Scientist: The binder covers a strand edge and a helical face of an M48 family metallopeptidase from a Clostridiales bacterium.

Target: MATQQTDNKRRVDGSTAPSCYPCRLVRSKRKTLAIEVRPGQEVIVRAPHRMPRHQIDQFIKSKQHWINKHWHKAPRQQADYTQAQEALLRAQAKALMPQLVERYSALLGKRPSRITITGARTRFGSCSAKGNISFSFRLMAYPMAAIEYVALHEVAHLVHLNHSPDFYDLLARHMPDYKERASLLKQAPARTP

Starting binder: MESYVVVEEENDGGDDEEEFVEEEEEEPSEEERERRLLFNQFHLLFWIIDLVIKNGNTAAIEEVIKVMKLLFKFFIKLIAQ

The two are predicted to dock like this:
Amino acid sequence: MATQQTDNKRRVDGSTAPSCYPCRLVRSKRKTLAIEVRPGQEVIVRAPHRMPRHQIDQFIKSKQHWINKHWHKAPRQQADYTQAQEALLRAQAKALMPQLVERYSALLGKRPSRITITGARTRFGSCSAKGNISFSFRLMAYPMAAIEYVALHEVAHLVHLNHSPDFYDLLARHMPDYKERASLLKQAPARTP
Amino acid sequence: MESYVVVEEENDGGDDEEEFVEEEEEEPSEEERERRLLFNQFHLLFWIIDLVIKNGNTAAIEEVIKVMKLLFKFFIKLIAQ
């Protein structure tokens, strides 16, 4: 039995919604019907403005097995590196990141209280208000240019804690191509799950 | 959060694509992923060595040796499989 959503901007009327999942219908300027599954979160149906409802419902029904399959998928990054690979990446981070941090600390005139290598999956680096900088070992699977960017980014937080215009001016002054380097982090690493 | 998308081709209703497999770019094999990782880590090793030499940082030499040992273990494992 389909889960009925209440009537609001997120509402898939509920009359023909997919049975078991939160679902919403979005009509827009497009030529084709698409179903997007965000595992365990929602199903979004994107349809042309004028597509008849029964055609949308028929497509959803025809893809029910596909929807169910992907709804239950685990996140792809749950087991991204073996223990041996992790040990290598951690060793490289311990060899590389302190030297980059020292370079940028000397350049910016601020030094961290501590550098830590972590297993974080949601960010490559962080800087606390106390000046503790951390880097994920996963960063080591990216090109050197991206690694340098993250190192400078976190050291710059010792000067400007927030992502203010002054923070980005500081980055641009010392690393004019920081946007290009940052974009490398949006690409797949050398090894992806 | 990752998402997965399937698209109907131009209102061709009823074509559920049992032949139309979701066309993703072919993902590299695990062996290809491991090979790409190996090469990236060798590249980083050369950068690390260069930094250690330029800085005269003898304390980092032991860490570099550890990296080299782990990297060669990874390399040997790839050849042996």
């Amino acid at each position: 039995m389909a889960t009925q959503q209440t009537d609001n901007k997120r509402r898939v009327d509920g009359s023909t919604a997919p049975s078991c999942y939160p679902c919403r219908l979005v009509r827009s300027k497009r030529k084709t019907l698409a179903i997007e599954v965000r595992p365990g979160q929602e199903v979004i149906v994107r349809a042309p403005h004028r597509m008849p409802r029964h055609q949308i419902d028929q497509f959803i029904k025809s893809k029910q097995h596909w929807i169910n399959k992907h709804w239950h998928k685990a996140p792809r990054q749950q087991a991204d590196y073996t223990q041996a690979q992790e040990a290598l990446l951690r060793a490289q981070a311990k060899a590389l990141m302190p030297q980059l941090v020292e370079r940028y600390s000397a350049l910016l005139g601020k030094r961290p209280s501590r550098i830590t290598i972590t297993g974080a999956r949601t960010r490559f680096g962080s800087c606390s208000a106390k000046g503790n900088i951390s880097f994920s070992f996963r960063l080591m699977a990216y090109p050197m240019a991206a690694i340098e960017y993250v190192a400078l980014h976190e050291v710059a937080h010792l000067v400007h804690l927030n992502h203010s215009p002054d923070f980005y001016d500081l980055l641009a002054r010392h690393m004019p191509d920081y946007k290009e380097r940052a974009s490398l982090l949006k690409q797949a690493p050398a090894r992806t799950p | 959060m990752e998402s997965y998308v399937v698209v109907e081709e131009e209102n061709d209703g009823g074509d559920d694509e049992e032949e139309f497999v979701e066309e993703e770019e072919e993902e590299p094999s695990e062996e290809e992923r491991e090979r790409r990782l190996l090469f990236n880590q060798f590249h980083l090793l050369f950068w690390i060595i260069d930094l250690v030499i330029k800085n005269g940082n003898t304390a980092a030499i032991e860490e570099v040796i550890k990296v080299m040992k782990l990297l060669f273990k990874f390399f040997i494992k790839l050849i042996a499989q």

Colleague: A binder strand pairs with that edge, and its second and third helices cover the face. All structures and binding effects here are computed, not measured.

Scientist: What about the binder substitutions E27D+I48W? E27 has no steady contact; I48 meets target Q92, A95 and L96.

Colleague: Predicted binding is reduced. W48 keeps only A95, suggesting the indole is too bulky here.

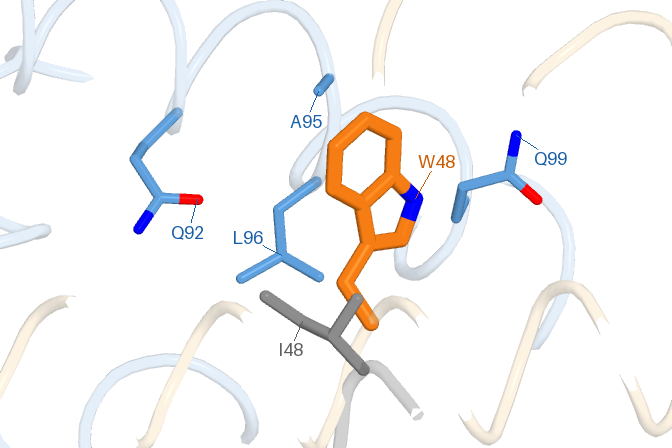
I48W beside target Q92, A95 and L96, with the old side chain gray, the new orange and the target blue. Here and below, any dashes link polar atoms that lie close in one sampled model; the text goes by what most predictions agree on, which may be fewer bonds.

Scientist: Q41F+A60S? Binder Q41 hydrogen-bonds to target Q92 and the M140 backbone; A60 grazes Q99.

Colleague: This is predicted to be severely damaging, with no reliable pose. Phenylalanine cannot replace the amide's hydrogen bonds, a likely cause.

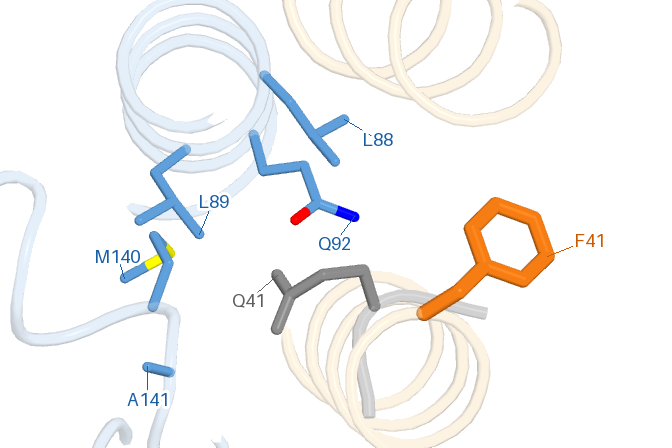
Q41F near target L88, L89, Q92 and M140.

Scientist: Y4W+V6F+E24R+N40V? Y4 and V6 flank target W66, E24 is free, and N40 bonds to the target's M140 backbone.

Colleague: Predicted binding falls. Strand pairing survives and F6 adds target F59, but V40 loses its hydrogen bond. No single cause stands out.

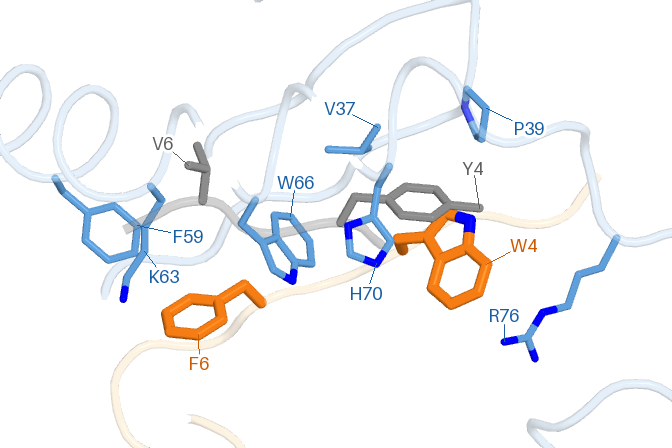
Y4W and V6F around target P39, F59, W66 and H70.

Scientist: N40S+F74K? N40 also touches target A190, and F74 rests against Q85.

Colleague: Predicted binding drops sharply. Both new residues make only glancing contact, and in the shifted pose binder Q41 loses its bond to target M140. Lysine may replace the ring's flat surface poorly.

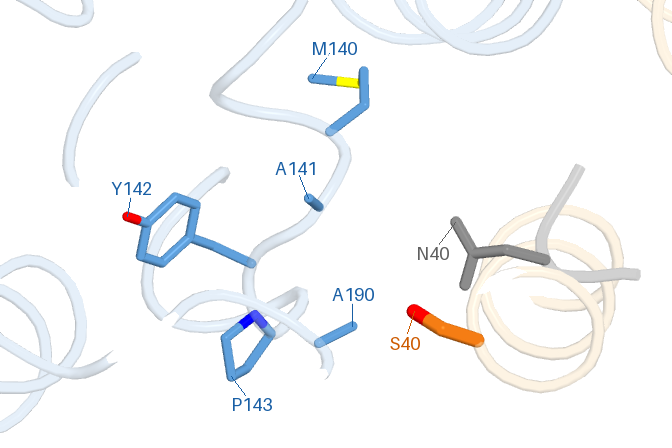
N40S near target M140, A141 and A190.

Scientist: D16L+E17S+Q41A+W47Y? D16 and E17 are free, Q41 bridges target Q92 and M140, and W47 touches M144.

Colleague: The mutant is predicted to be damaging. The pose moves and Y47 bonds to target E148, but A41 makes no hydrogen bonds, again suggesting the glutamine matters.

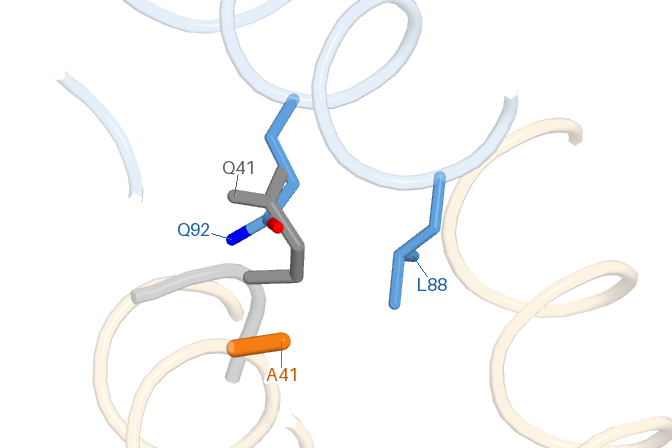
Q41A beside target L88 and Q92.

Scientist: E8V+E27R+L51W+N57S? E8 pairs with target L33 and touches F59, E27 is free, L51 meets Q99, and N57 brushes it.

Colleague: Predicted binding is reduced. V8 pairs with target I35 instead, so a slipped strand may contribute. W51 still meets Q99.

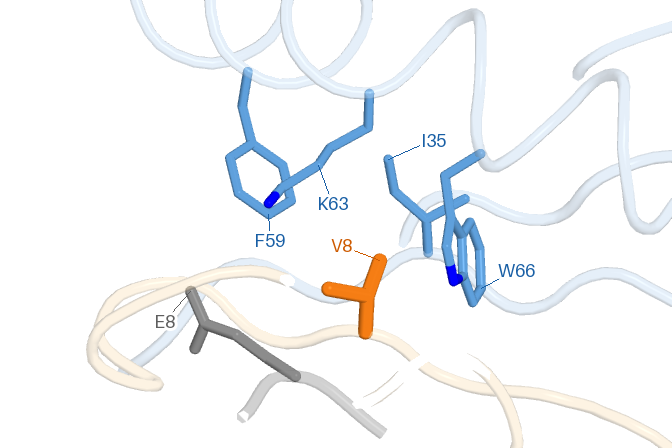
E8V among target I35, F59 and W66.

Scientist: V6L+N40Q? V6 pairs with target I35 and touches K63 and W66; N40 bonds to M140.

Colleague: Predicted binding is essentially unchanged, so the parent stays. L6 keeps valine's contacts, and Q40 bonds to the target's Y142 backbone, perhaps compensating for M140.

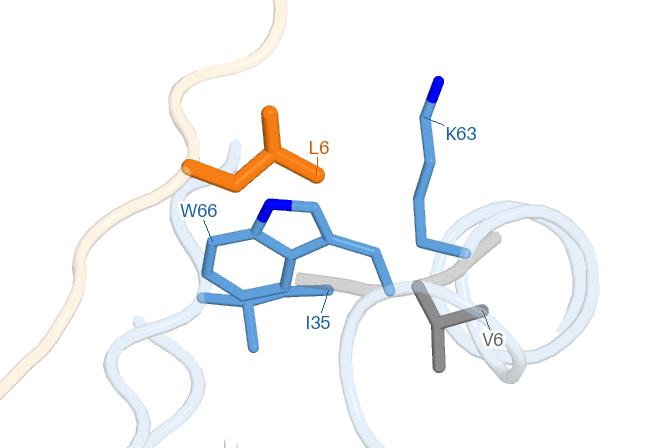
V6L beside target I35, K63 and W66.

Scientist: V5L+V6F+N55M+L71E? On the target, V5 touches E36, V6 meets W66, N55 bonds to Q99, and L71 contacts L88.

Colleague: These are predicted to be highly damaging, leaving no dependable pose. A carboxylate against leucine is plausibly costly, as is losing the amide at 55.

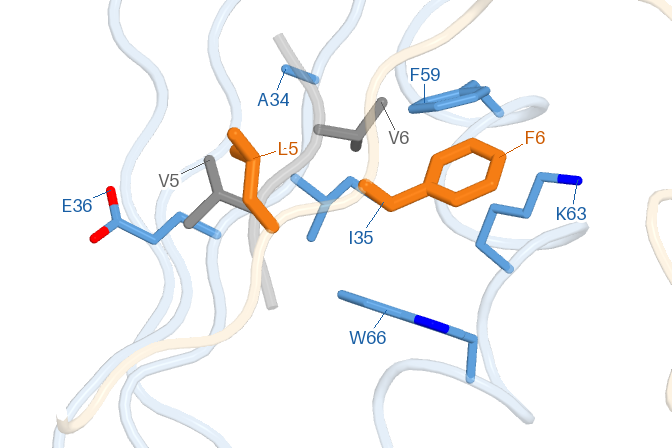
V6F and V5L near target I35, E36 and W66.

Scientist: V6R+E34V+I48M+K66Y? V6 lies against target K63 and W66, E34 skims Q85, I48 meets Q92, A95 and L96, and K66 touches A91.

Colleague: The set is predicted to be tolerated, without replacing the parent. The pose shifts, and R6 trades strand pairing for a salt bridge with target E36, though near positively charged R30. M48 retains A95 and L96, perhaps because it is more flexible than tryptophan.

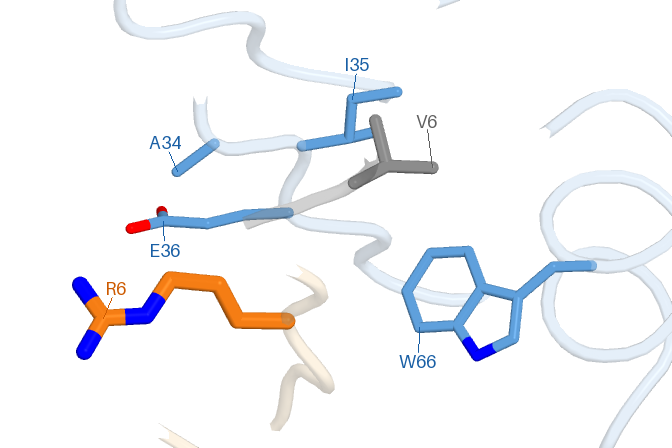
V6R near target A34, I35 and E36.

Scientist: Y4Q+R36I+L45P+L51W? Y4 contacts target P39, W66, H70 and K73, R36 grazes A190, L45 grazes Q92, and L51 meets Q99.

Colleague: Predicted binding is greatly reduced, and no convincing pose emerges. Proline probably disrupts the second helix, while glutamine removes a well-surrounded ring.

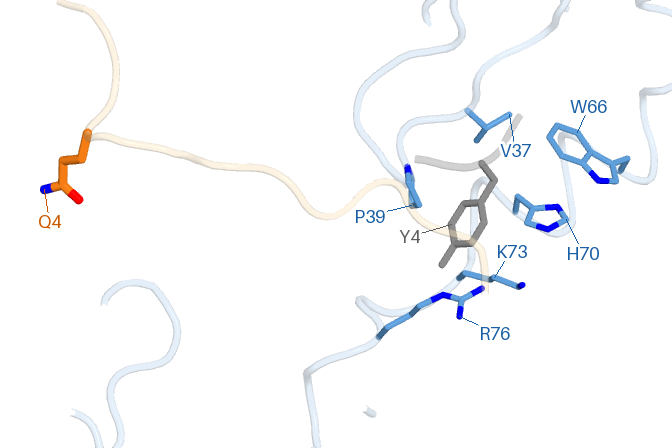
Y4Q among target P39, W66, H70 and K73.

Scientist: M1A+V5M+R36A+N40D? M1 touches the target's own Q41, V5 meets E36, R36 skims A190, and N40 bonds to M140.

Colleague: This combination is predicted to be damaging. M5 takes over Y4's pairing with target V37, and D40 makes no hydrogen bond. Either change could contribute.

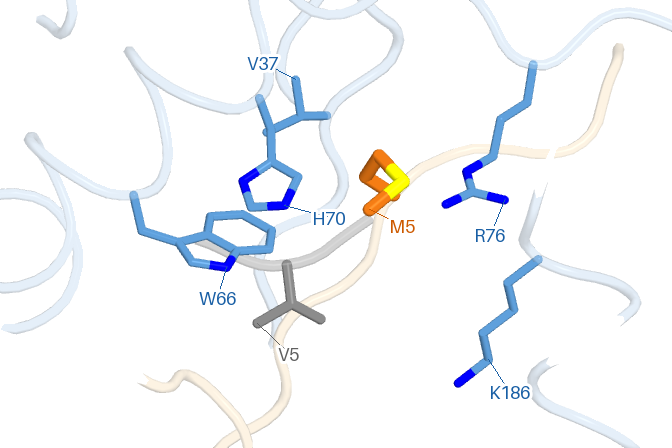
V5M beside target V37, W66 and H70.

Scientist: L37F+V52T? L37 touches target Q85, A141 and R191; V52 just reaches Q99.

Colleague: Predicted binding is improved, making this the parent. In a shifted pose, F37 lies against target Y81, Q85, L88 and L89, and T52 hydrogen-bonds to Q99. The ring seems to suit that largely hydrophobic patch, but the hydroxyl may share the credit. Binder N40 loses its M140 bond, so that appears dispensable.

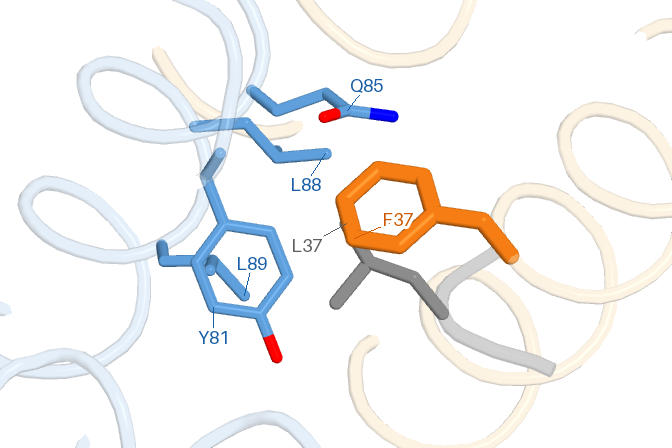
L37F against target Y81, Q85, L88 and L89.

Scientist: E8M+N40Q+E63Y+V67A? E8 meets target L33 and F59, N40 now touches R191, E63 meets K94 and A95, and V67 contacts A91 and Q92.

Colleague: They are predicted to be advantageous, and all carry forward into the new parent. M8 keeps the L33 pairing and adds target Q55, Q40 meets A141, Y63 retains K94 and A95, and A67 keeps Q92. Methionine probably suits the nonpolar L33 and F59 better than glutamate, though its effect isn't isolated.

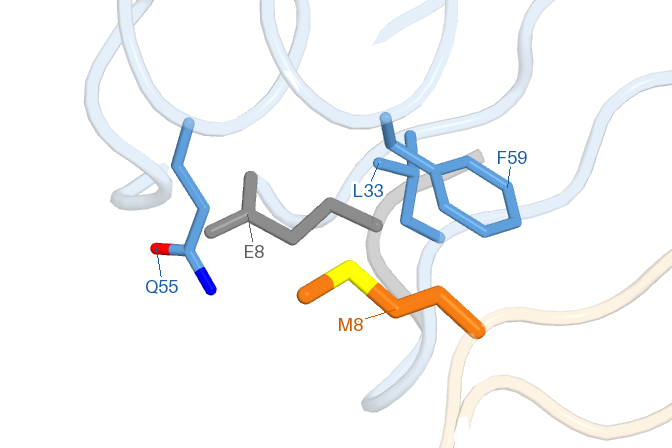
E8M beside target L33, Q55 and F59.

Scientist: D16E+E22R+R36G+Q40R? D16 brushes target S62 and K63, E22 and R36 skim R191 and T192 respectively, and Q40 touches A141.

Colleague: Predicted binding hardly moves, and the parent stands. The pose shifts, with R40 bonding to the target's A141 backbone. The other positions seem peripheral.

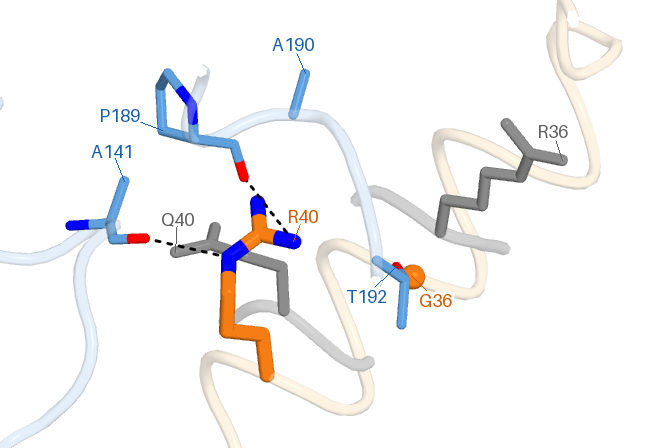
Q40R and R36G near target A141, A190 and T192.

Scientist: S3Y+V6T? S3 touches target E36 and R38; V6 pairs with I35 and meets F59, K63 and W66.

Colleague: Both together are predicted to be tolerated, with no gain. Y3 has no steady contact, and T6 pairs with target V37 instead. The contacts don't explain why this shift costs so little.

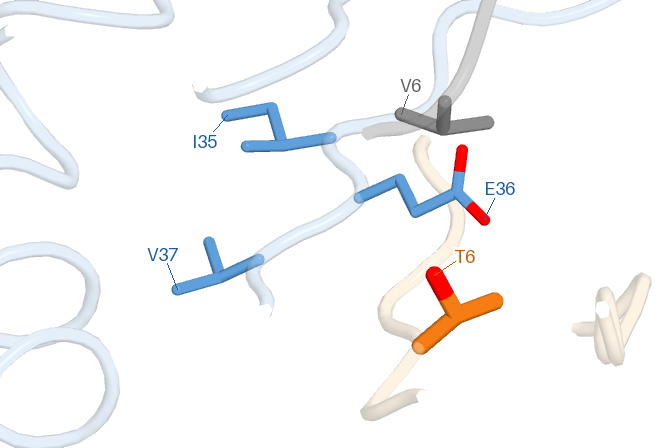
V6T near target I35, E36 and V37.

Scientist: Which design is best overall?

Colleague: The one carrying L37F+V52T and E8M+N40Q+E63Y+V67A. Its predicted binding is far better than the start's, with a confidently modelled interface.

Final binder: MESYVVVMEENDGGDDEEEFVEEEEEEPSEEERERRFLFQQFHLLFWIIDLTIKNGNTAAIEYVIKAMKLLFKFFIKLIAQ

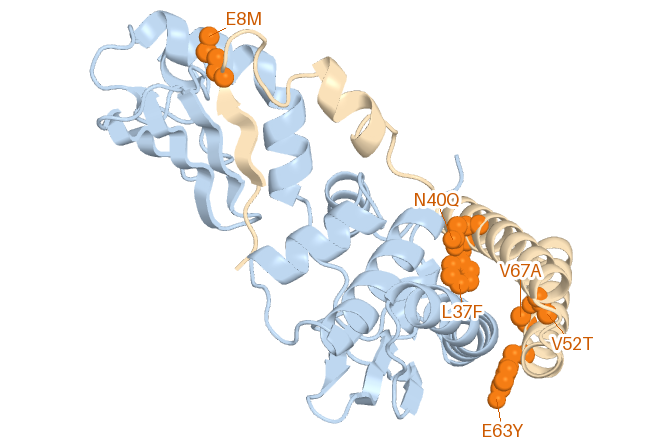
The final complex, target pale blue and binder pale orange, with substituted side chains as orange spheres.

Scientist: What does this target want from a binder?

Colleague: The predictions favor a strand pairing with target L33, I35 and V37, with binder Y4 against W66 and H70, and M8 against F59. Position 6 is fairly permissive, though phenylalanine appears only in damaging mutants.

On the helical face, they favor binder Q41 bonding to target Q92 and M140, an aromatic at 37 against Y81 and L89, and an aliphatic side chain at 48 against A95 and L96. Binder L71 and F74 supply nonpolar cover for target L88, while T52 and N55 offer hydrogen bonds to Q99. Position 40 accepts long polar residues.

Since substitutions come in groups, individual blame is uncertain, but the predictions argue against replacing binder Q41, tryptophan at 48 or 51, charges at 71 or 74, and proline within the second helix.